User: How can a small helical binder cover a site that mixes greasy patches with acidic and basic side chains? The target is a bacterial winged helix DNA-binding protein.

Target: MMTDLIYNHVERLGELLRVDARQCGAEFGLLPVQLEALHYLSICNRYSDTPMAVSEYLGQTKGTVSQTLKVLEKKALLQKVADTADKRVTHLRVTEAGQQLLQQLIPSPMFVKACAHLSAAEQQHVSAALKLLLTGFLSANQMKSFGICRSCRHNRETEDGYFCNLLQQPLSAEDAELICKEHERQ

Starting minibinder: MSVRSFFYQAIDLLGKLINPDADAADEAEAGGDDELANMTPAQLRQRRRYHALILIQAWLDRQ

Predicted structure:
């Protein structure tokens, strides 16, 4: 009974956000899945910013990713950059315009206004409740890929930061908080 | 991350799990679905649910 109420609330909130995201993105000629791709590219590390990584992370087909990247590049929200060591590797970099657009649309103005009436304590309670629910969904379904470098089994702490034993690369403290497609749990 | 950004992303991720078919129309509009052409609606729903779990894991790990 209480579970049914929780399910209904989540379903209705999700629908509201989906409709809102579609409406907000339409002003900029972007579909929700295109915004999701841009957002991923803004929070992934420099080893996980390839078209293949986008496809794997978001569950989008190679064709959908190709079309999304064309739209984002044409709108100057994204740049393709060749890897300095291997020219066959293409990195996808979010532009300053792309970062500003994400900041404006995620979360949406409607959502920000709706939360403005919550006290700090109320916001903390909602955050904790949502985290509990999400963690419950993961309890039996641990995935091996995509997580932050700080929690990765290949991560080694150093005096001034971190080091990735898989990539054989030093990592800054900032890098350690970005999403890596090669993440493995400790 | 701000508390407001946390709420937005958490609700979005839960929505993807609860209603994995909600994105079907947007995915079709975005094009490029040759790889999915032979999948049943149930297979597509399970595929979307699987990828929603990847998103949730990465997001929770980042929190």
């Amino acid at each position: 009974m209480m579970t049914d109420l929780i399910y209904n609330h989540v379903e209705r909130l999700g629908e509201l956000l989906r409709v809102d995201a579609r409406q907000c993105g339409a002003e900029f000629g972007l579909l929700p899945v295109q915004l999701e791709a841009l957002h991923y590219l803004s929070i992934c590390n420099r080893y996980s910013d390839t078209p293949m990584a986008v496809s794997e992370y978001l569950g989008q087909t190679k064709g959908t990713v190709s079309q999304t990247l064309k739209v984002l590049e044409k709108k100057a929200l994204l740049q393709k950059v060749a890897d300095t060591a291997d020219k066959r590797v293409t990195h996808l970099r979010v532009t300053e315009a792309g970062q500003q657009l994400l900041q404006q649309l995620i979360p949406s103005p409607m959502f920000v206004k709706a939360c403005a009436h919550l006290s700090a304590a109320e916001q903390q309670h909602v955050s904790a409740a949502l985290k509990l629910l999400l963690t419950g969904f993961l309890s039996a379904n641990q995935m091996k890929s995509f997580g932050i470098c700080r929690s990765c089994r290949h991560n080694r702490e150093t005096e001034d930061g971190y080091f990735c034993n898989l990539l054989q690369q030093p990592l800054s403290a900032e890098d350690a908080e970005l999403i890596c497609k090669e993440h493995e749990r400790q | 991350m701000s508390v407001r950004s946390f709420f937005y992303q958490a609700i979005d991720l839960l929505g993807k799990l609860i209603n994995p078919d909600a994105d079907a129309a947007d995915e079709a509009e975005a094009g490029g679905d040759d790889e999915l052409a032979n999948m049943t609606p149930a297979q597509l729903r399970q595929r979307r649910r699987y990828h929603a779990l990847i998103l949730i894991q990465a997001w929770l790990d980042r929190q």

Advisor: It has to bury nonpolar surface while accommodating the charges nearby. Every structure and binding change discussed here is a computed prediction rather than an experimental observation. Each variant is compared with the parent, the best design so far.

User: What happens with L53V+R62I in the binder's third helix?

Advisor: L53 rests against target L138, N141 and M143, and R62 against target I43, I148 and I179. Predicted binding is about the same, so the parent stays. The variant has no reliable modelled pose, leaving the result unexplained.

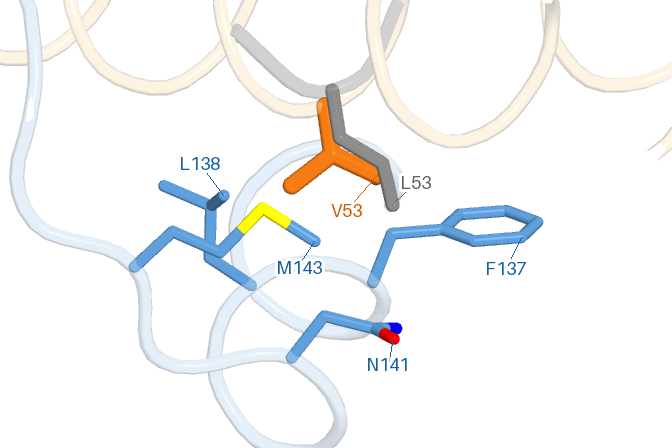
L53V beside target L138, N141 and M143, with the old side chain gray, the new one orange and target residues blue. Here and below, any dashes link polar atoms that lie close in one sampled model; the description keeps to bonds found in a majority of the models.

User: And I11Y in the first helix?

Advisor: I11 sits among target L13, L17, F111 and L130. Tyrosine brings a predicted loss and is dropped. Its pose is uncertain, but a larger, polar-tipped ring may fit this hydrophobic patch poorly.

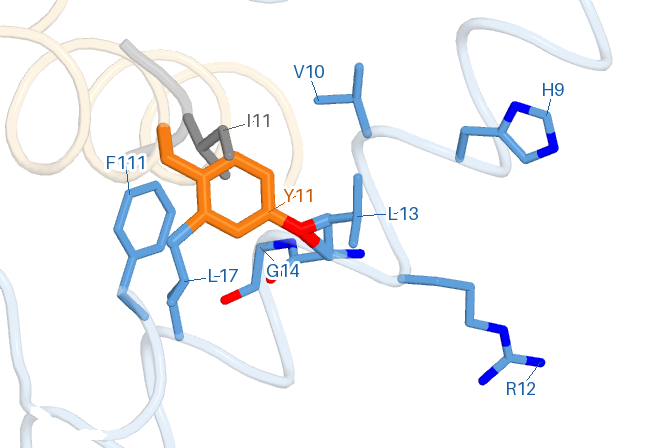
I11Y with target L13, L17 and F111.

User: What about E29G in the second helix?

Advisor: E29 forms a salt bridge with target R22 and touches L31. The prediction hardly moves, and glutamate stays. Glycine makes no lasting contact, suggesting that these interactions contribute little.

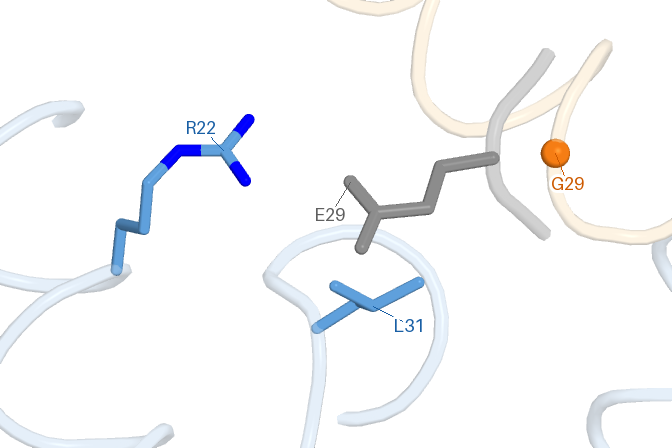
E29G near target R22 and L31.

User: What does D12R do?

Advisor: D12, in the first helix, lies close to another acid, target E36. The result is a large predicted gain, and this variant becomes the parent. Arginine forms a salt bridge with E36, though simply removing the repulsion between two negative charges may account for the benefit.

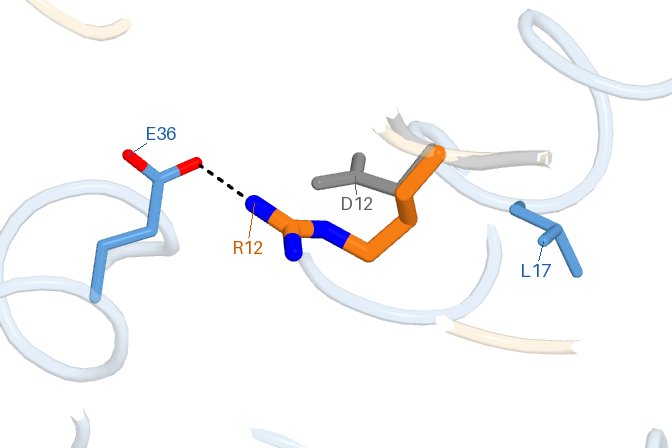
D12R with target L17 and E36.

User: How does L60V fare?

Advisor: L60, late in the third helix, leans on target L134 and L138. Predicted binding holds level, so leucine stays. Valine reaches both residues too, which probably makes it an adequate replacement.

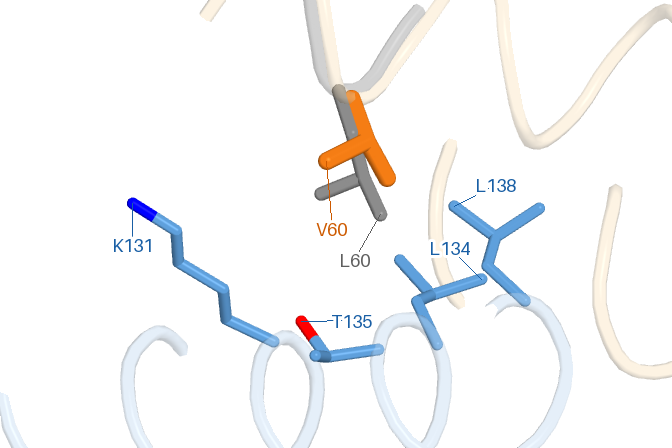
L60V beside target L134 and L138.

User: And F7M?

Advisor: F7, in the first helix, nestles among target F111, Q123, V126, S127 and L130. Methionine gives a predicted gain and is carried forward. It touches the same residues, while binder Y8 adds target S108. A flexible chain may settle into this pocket better than a rigid ring.

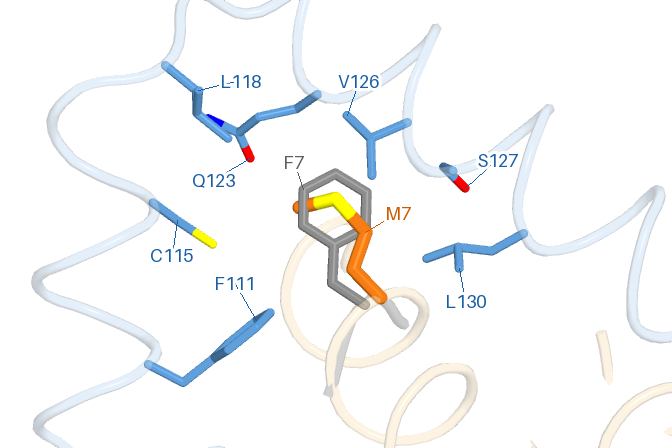
F7M among target F111, Q123, V126, S127 and L130.

User: What about D26Q?

Advisor: D26, in the second helix, pairs with target R18 and R22 and touches P32. There is no appreciable predicted change, and the parent stands. Glutamine keeps P32, meets target V33 and hydrogen bonds to its backbone, while binder D23 pairs with R18. These contacts may offset the lost salt bridges.

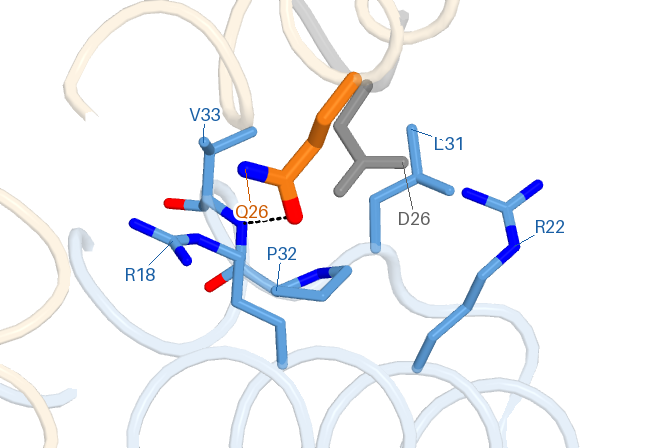
D26Q with target R18, R22, P32 and V33.

User: What follows from R12M?

Advisor: Binder R12 lies against target L17 and pairs with E36. The substitution is neutral in the prediction, so arginine stays. Methionine contacts target L17 and R18 with no salt bridge, suggesting that position 12 does not need a positive charge.

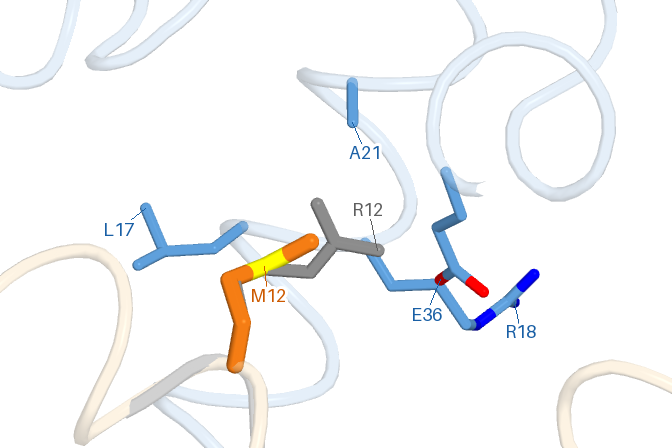
R12M near target L17, R18 and E36.

User: And E35D in the loop before the third helix?

Advisor: E35 touches target T61. Neither a gain nor a loss is predicted, and glutamate remains. The shorter aspartate only grazes T61, so that contact seems minor.

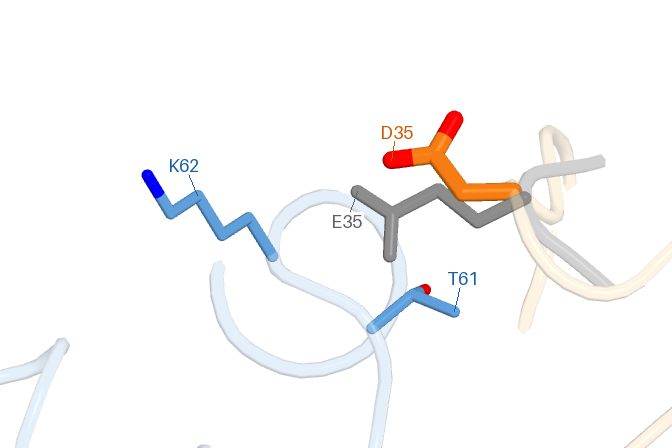
E35D beside target T61 and K62.

User: How about L60W?

Advisor: In this parent, L60 contacts only target L134. Modelled binding is much the same, and leucine is retained. Tryptophan spreads across target K131, L134 and L138, but binder R12, L14 and A22 lose contacts, possibly cancelling any benefit.

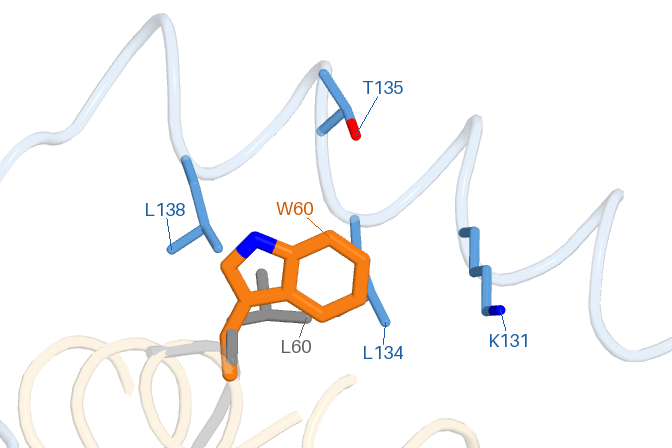
L60W with target K131, L134 and L138.

User: What does Y8R do?

Advisor: Y8, in the first helix, fits between target L17, F111 and the loop residues I106, P107 and S108. A large predicted loss follows, so tyrosine stays. Arginine keeps I106, P107 and F111 but loses L17 and S108. It probably fills the space less well and puts a charge in largely nonpolar surroundings.

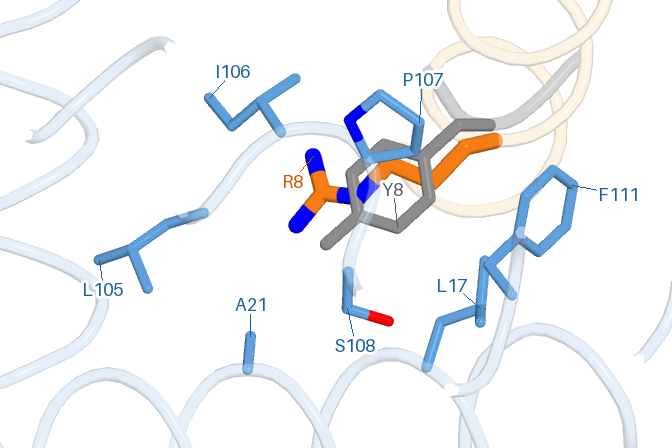
Y8R among target L17, I106, P107, S108 and F111.

User: And G32K?

Advisor: This loop glycine only brushes target T64. Predicted binding is essentially unchanged, and the parent is kept. Lysine finds no stable partner and presumably faces solvent.

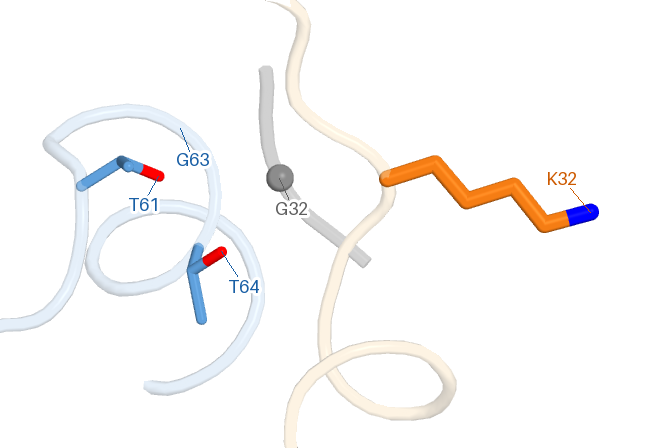
G32K near target T61, G63 and T64.

User: What happens with L55R?

Advisor: L55, in the third helix, rests on target Y57. This variant shows a predicted gain and becomes the parent. Arginine keeps Y57, adds target L58 and forms a salt bridge with E36. Its long chain likely preserves the nonpolar packing while delivering a charge to the acid.

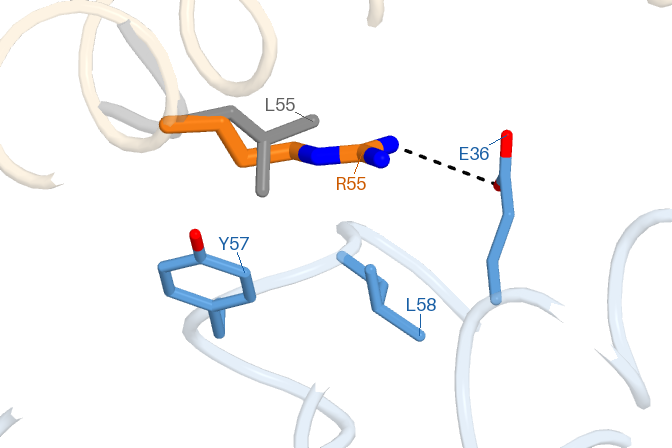
L55R with target E36, Y57 and L58.

User: How does E35D fare on this parent?

Advisor: E35 now touches target T61 and K62. Again the prediction stays level, and the substitution is set aside. Aspartate holds no persistent contact, further suggesting that this side chain matters little.

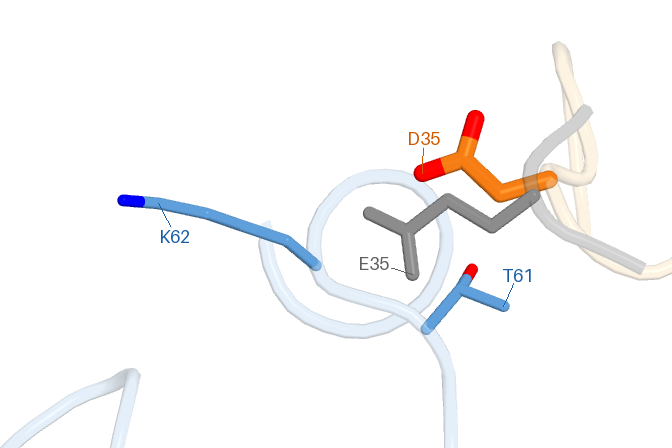
E35D next to target T61 and K62.

User: What about R12L?

Advisor: Binder R12 now contacts target L17 and R18 while pairing with E36. Leucine makes little predicted difference, so arginine remains. The new side chain touches only L17. With methionine and leucine both matching arginine, the predicted gain from D12R most likely comes from removing the acid.

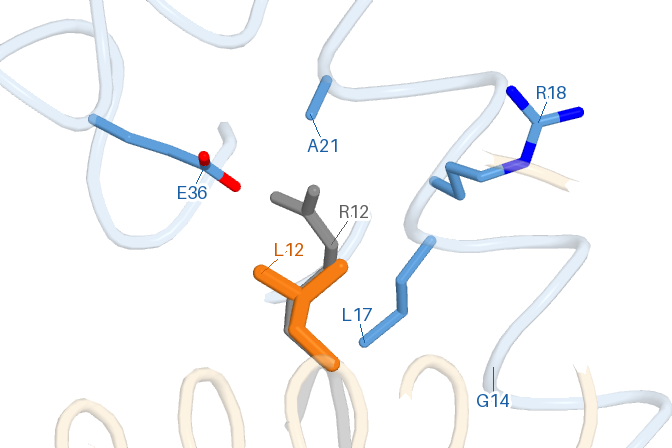
R12L beside target L17, R18 and E36.

User: And E29R?

Advisor: Here E29 touches only target L31. The charge reversal leaves predicted binding about even and is not kept. Arginine retains L31 but approaches the like charge of target R22. Binder D23 takes over from D26 in pairing with target R18, so this charged patch may simply rearrange.

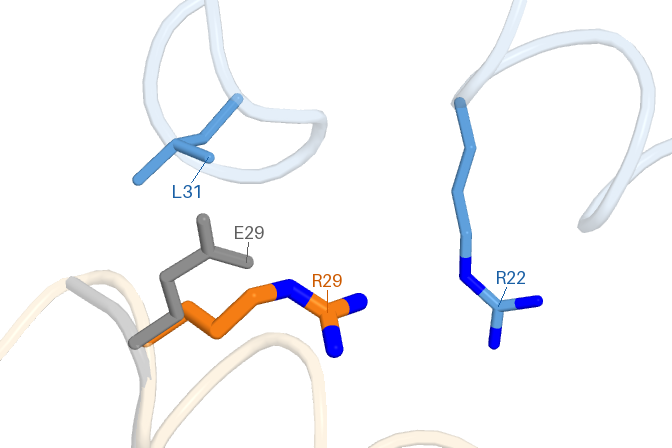
E29R with target R22 and L31.

User: What comes of D33Q+W59L?

Advisor: D33, in the loop, skims target T61 and T64, while W59, in the third helix, lies on target H39 and I43. Together the substitutions yield a predicted gain, and both are kept. Glutamine skims the same residues, and leucine leaves H39 and I43, just grazing target L134. These contacts do not explain the result, and neither substitution can be credited alone.

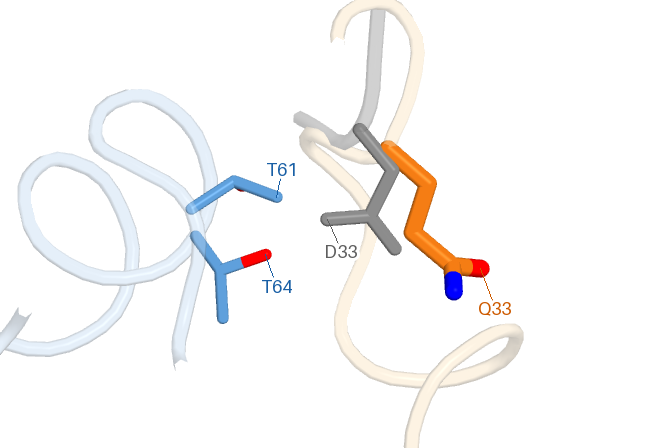
D33Q near target T61 and T64.

User: Which design ranks best overall?

Advisor: The one carrying F7M+D12R+D33Q+L55R+W59L, with a large predicted gain over the start and a confidently modelled interface.

Its sequence is: MSVRSFMYQAIRLLGKLINPDADAADEAEAGGQDELANMTPAQLRQRRRYHALIRIQALLDRQ

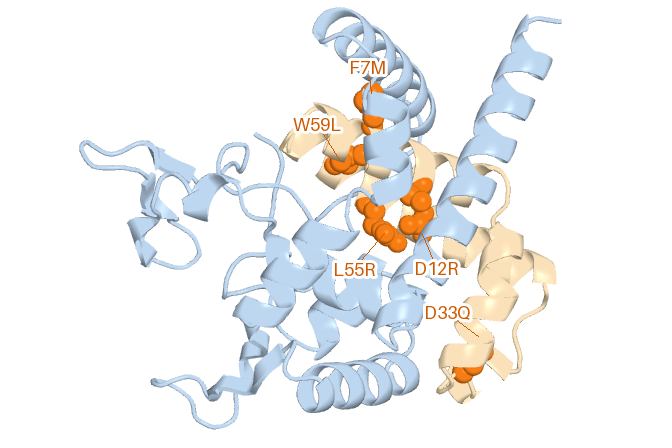
The whole final complex, with the target pale blue, the binder pale orange and side chains that differ from the start as orange spheres.

User: So what does this target want from a binder?

Advisor: The predictions favor a closely fitted nonpolar face on the first helix. Binder M7, Y8 and I11 surround target F111, while L14 and L17 of the binder cover target F137. Methionine is preferred to phenylalanine at 7, tyrosine strongly to arginine at 8, and isoleucine to tyrosine at 11.

Near target E36, they favor avoiding aspartate at binder position 12, where arginine, methionine and leucine serve similarly, and placing arginine at 55, where it can both pack and pair.

In the modelled third helix, L53, I54 and I56 cover the patch around target L138 and M143, and binder Q57 and D61 hydrogen bond to the target backbone, though no variant isolates their contributions. Glutamine at 33 and leucine at 59 are supported only as a pair. Binder positions 26, 29, 32, 35 and 60 tolerate the substitutions tried, so an extra contact or salt bridge there need not mean stronger predicted binding.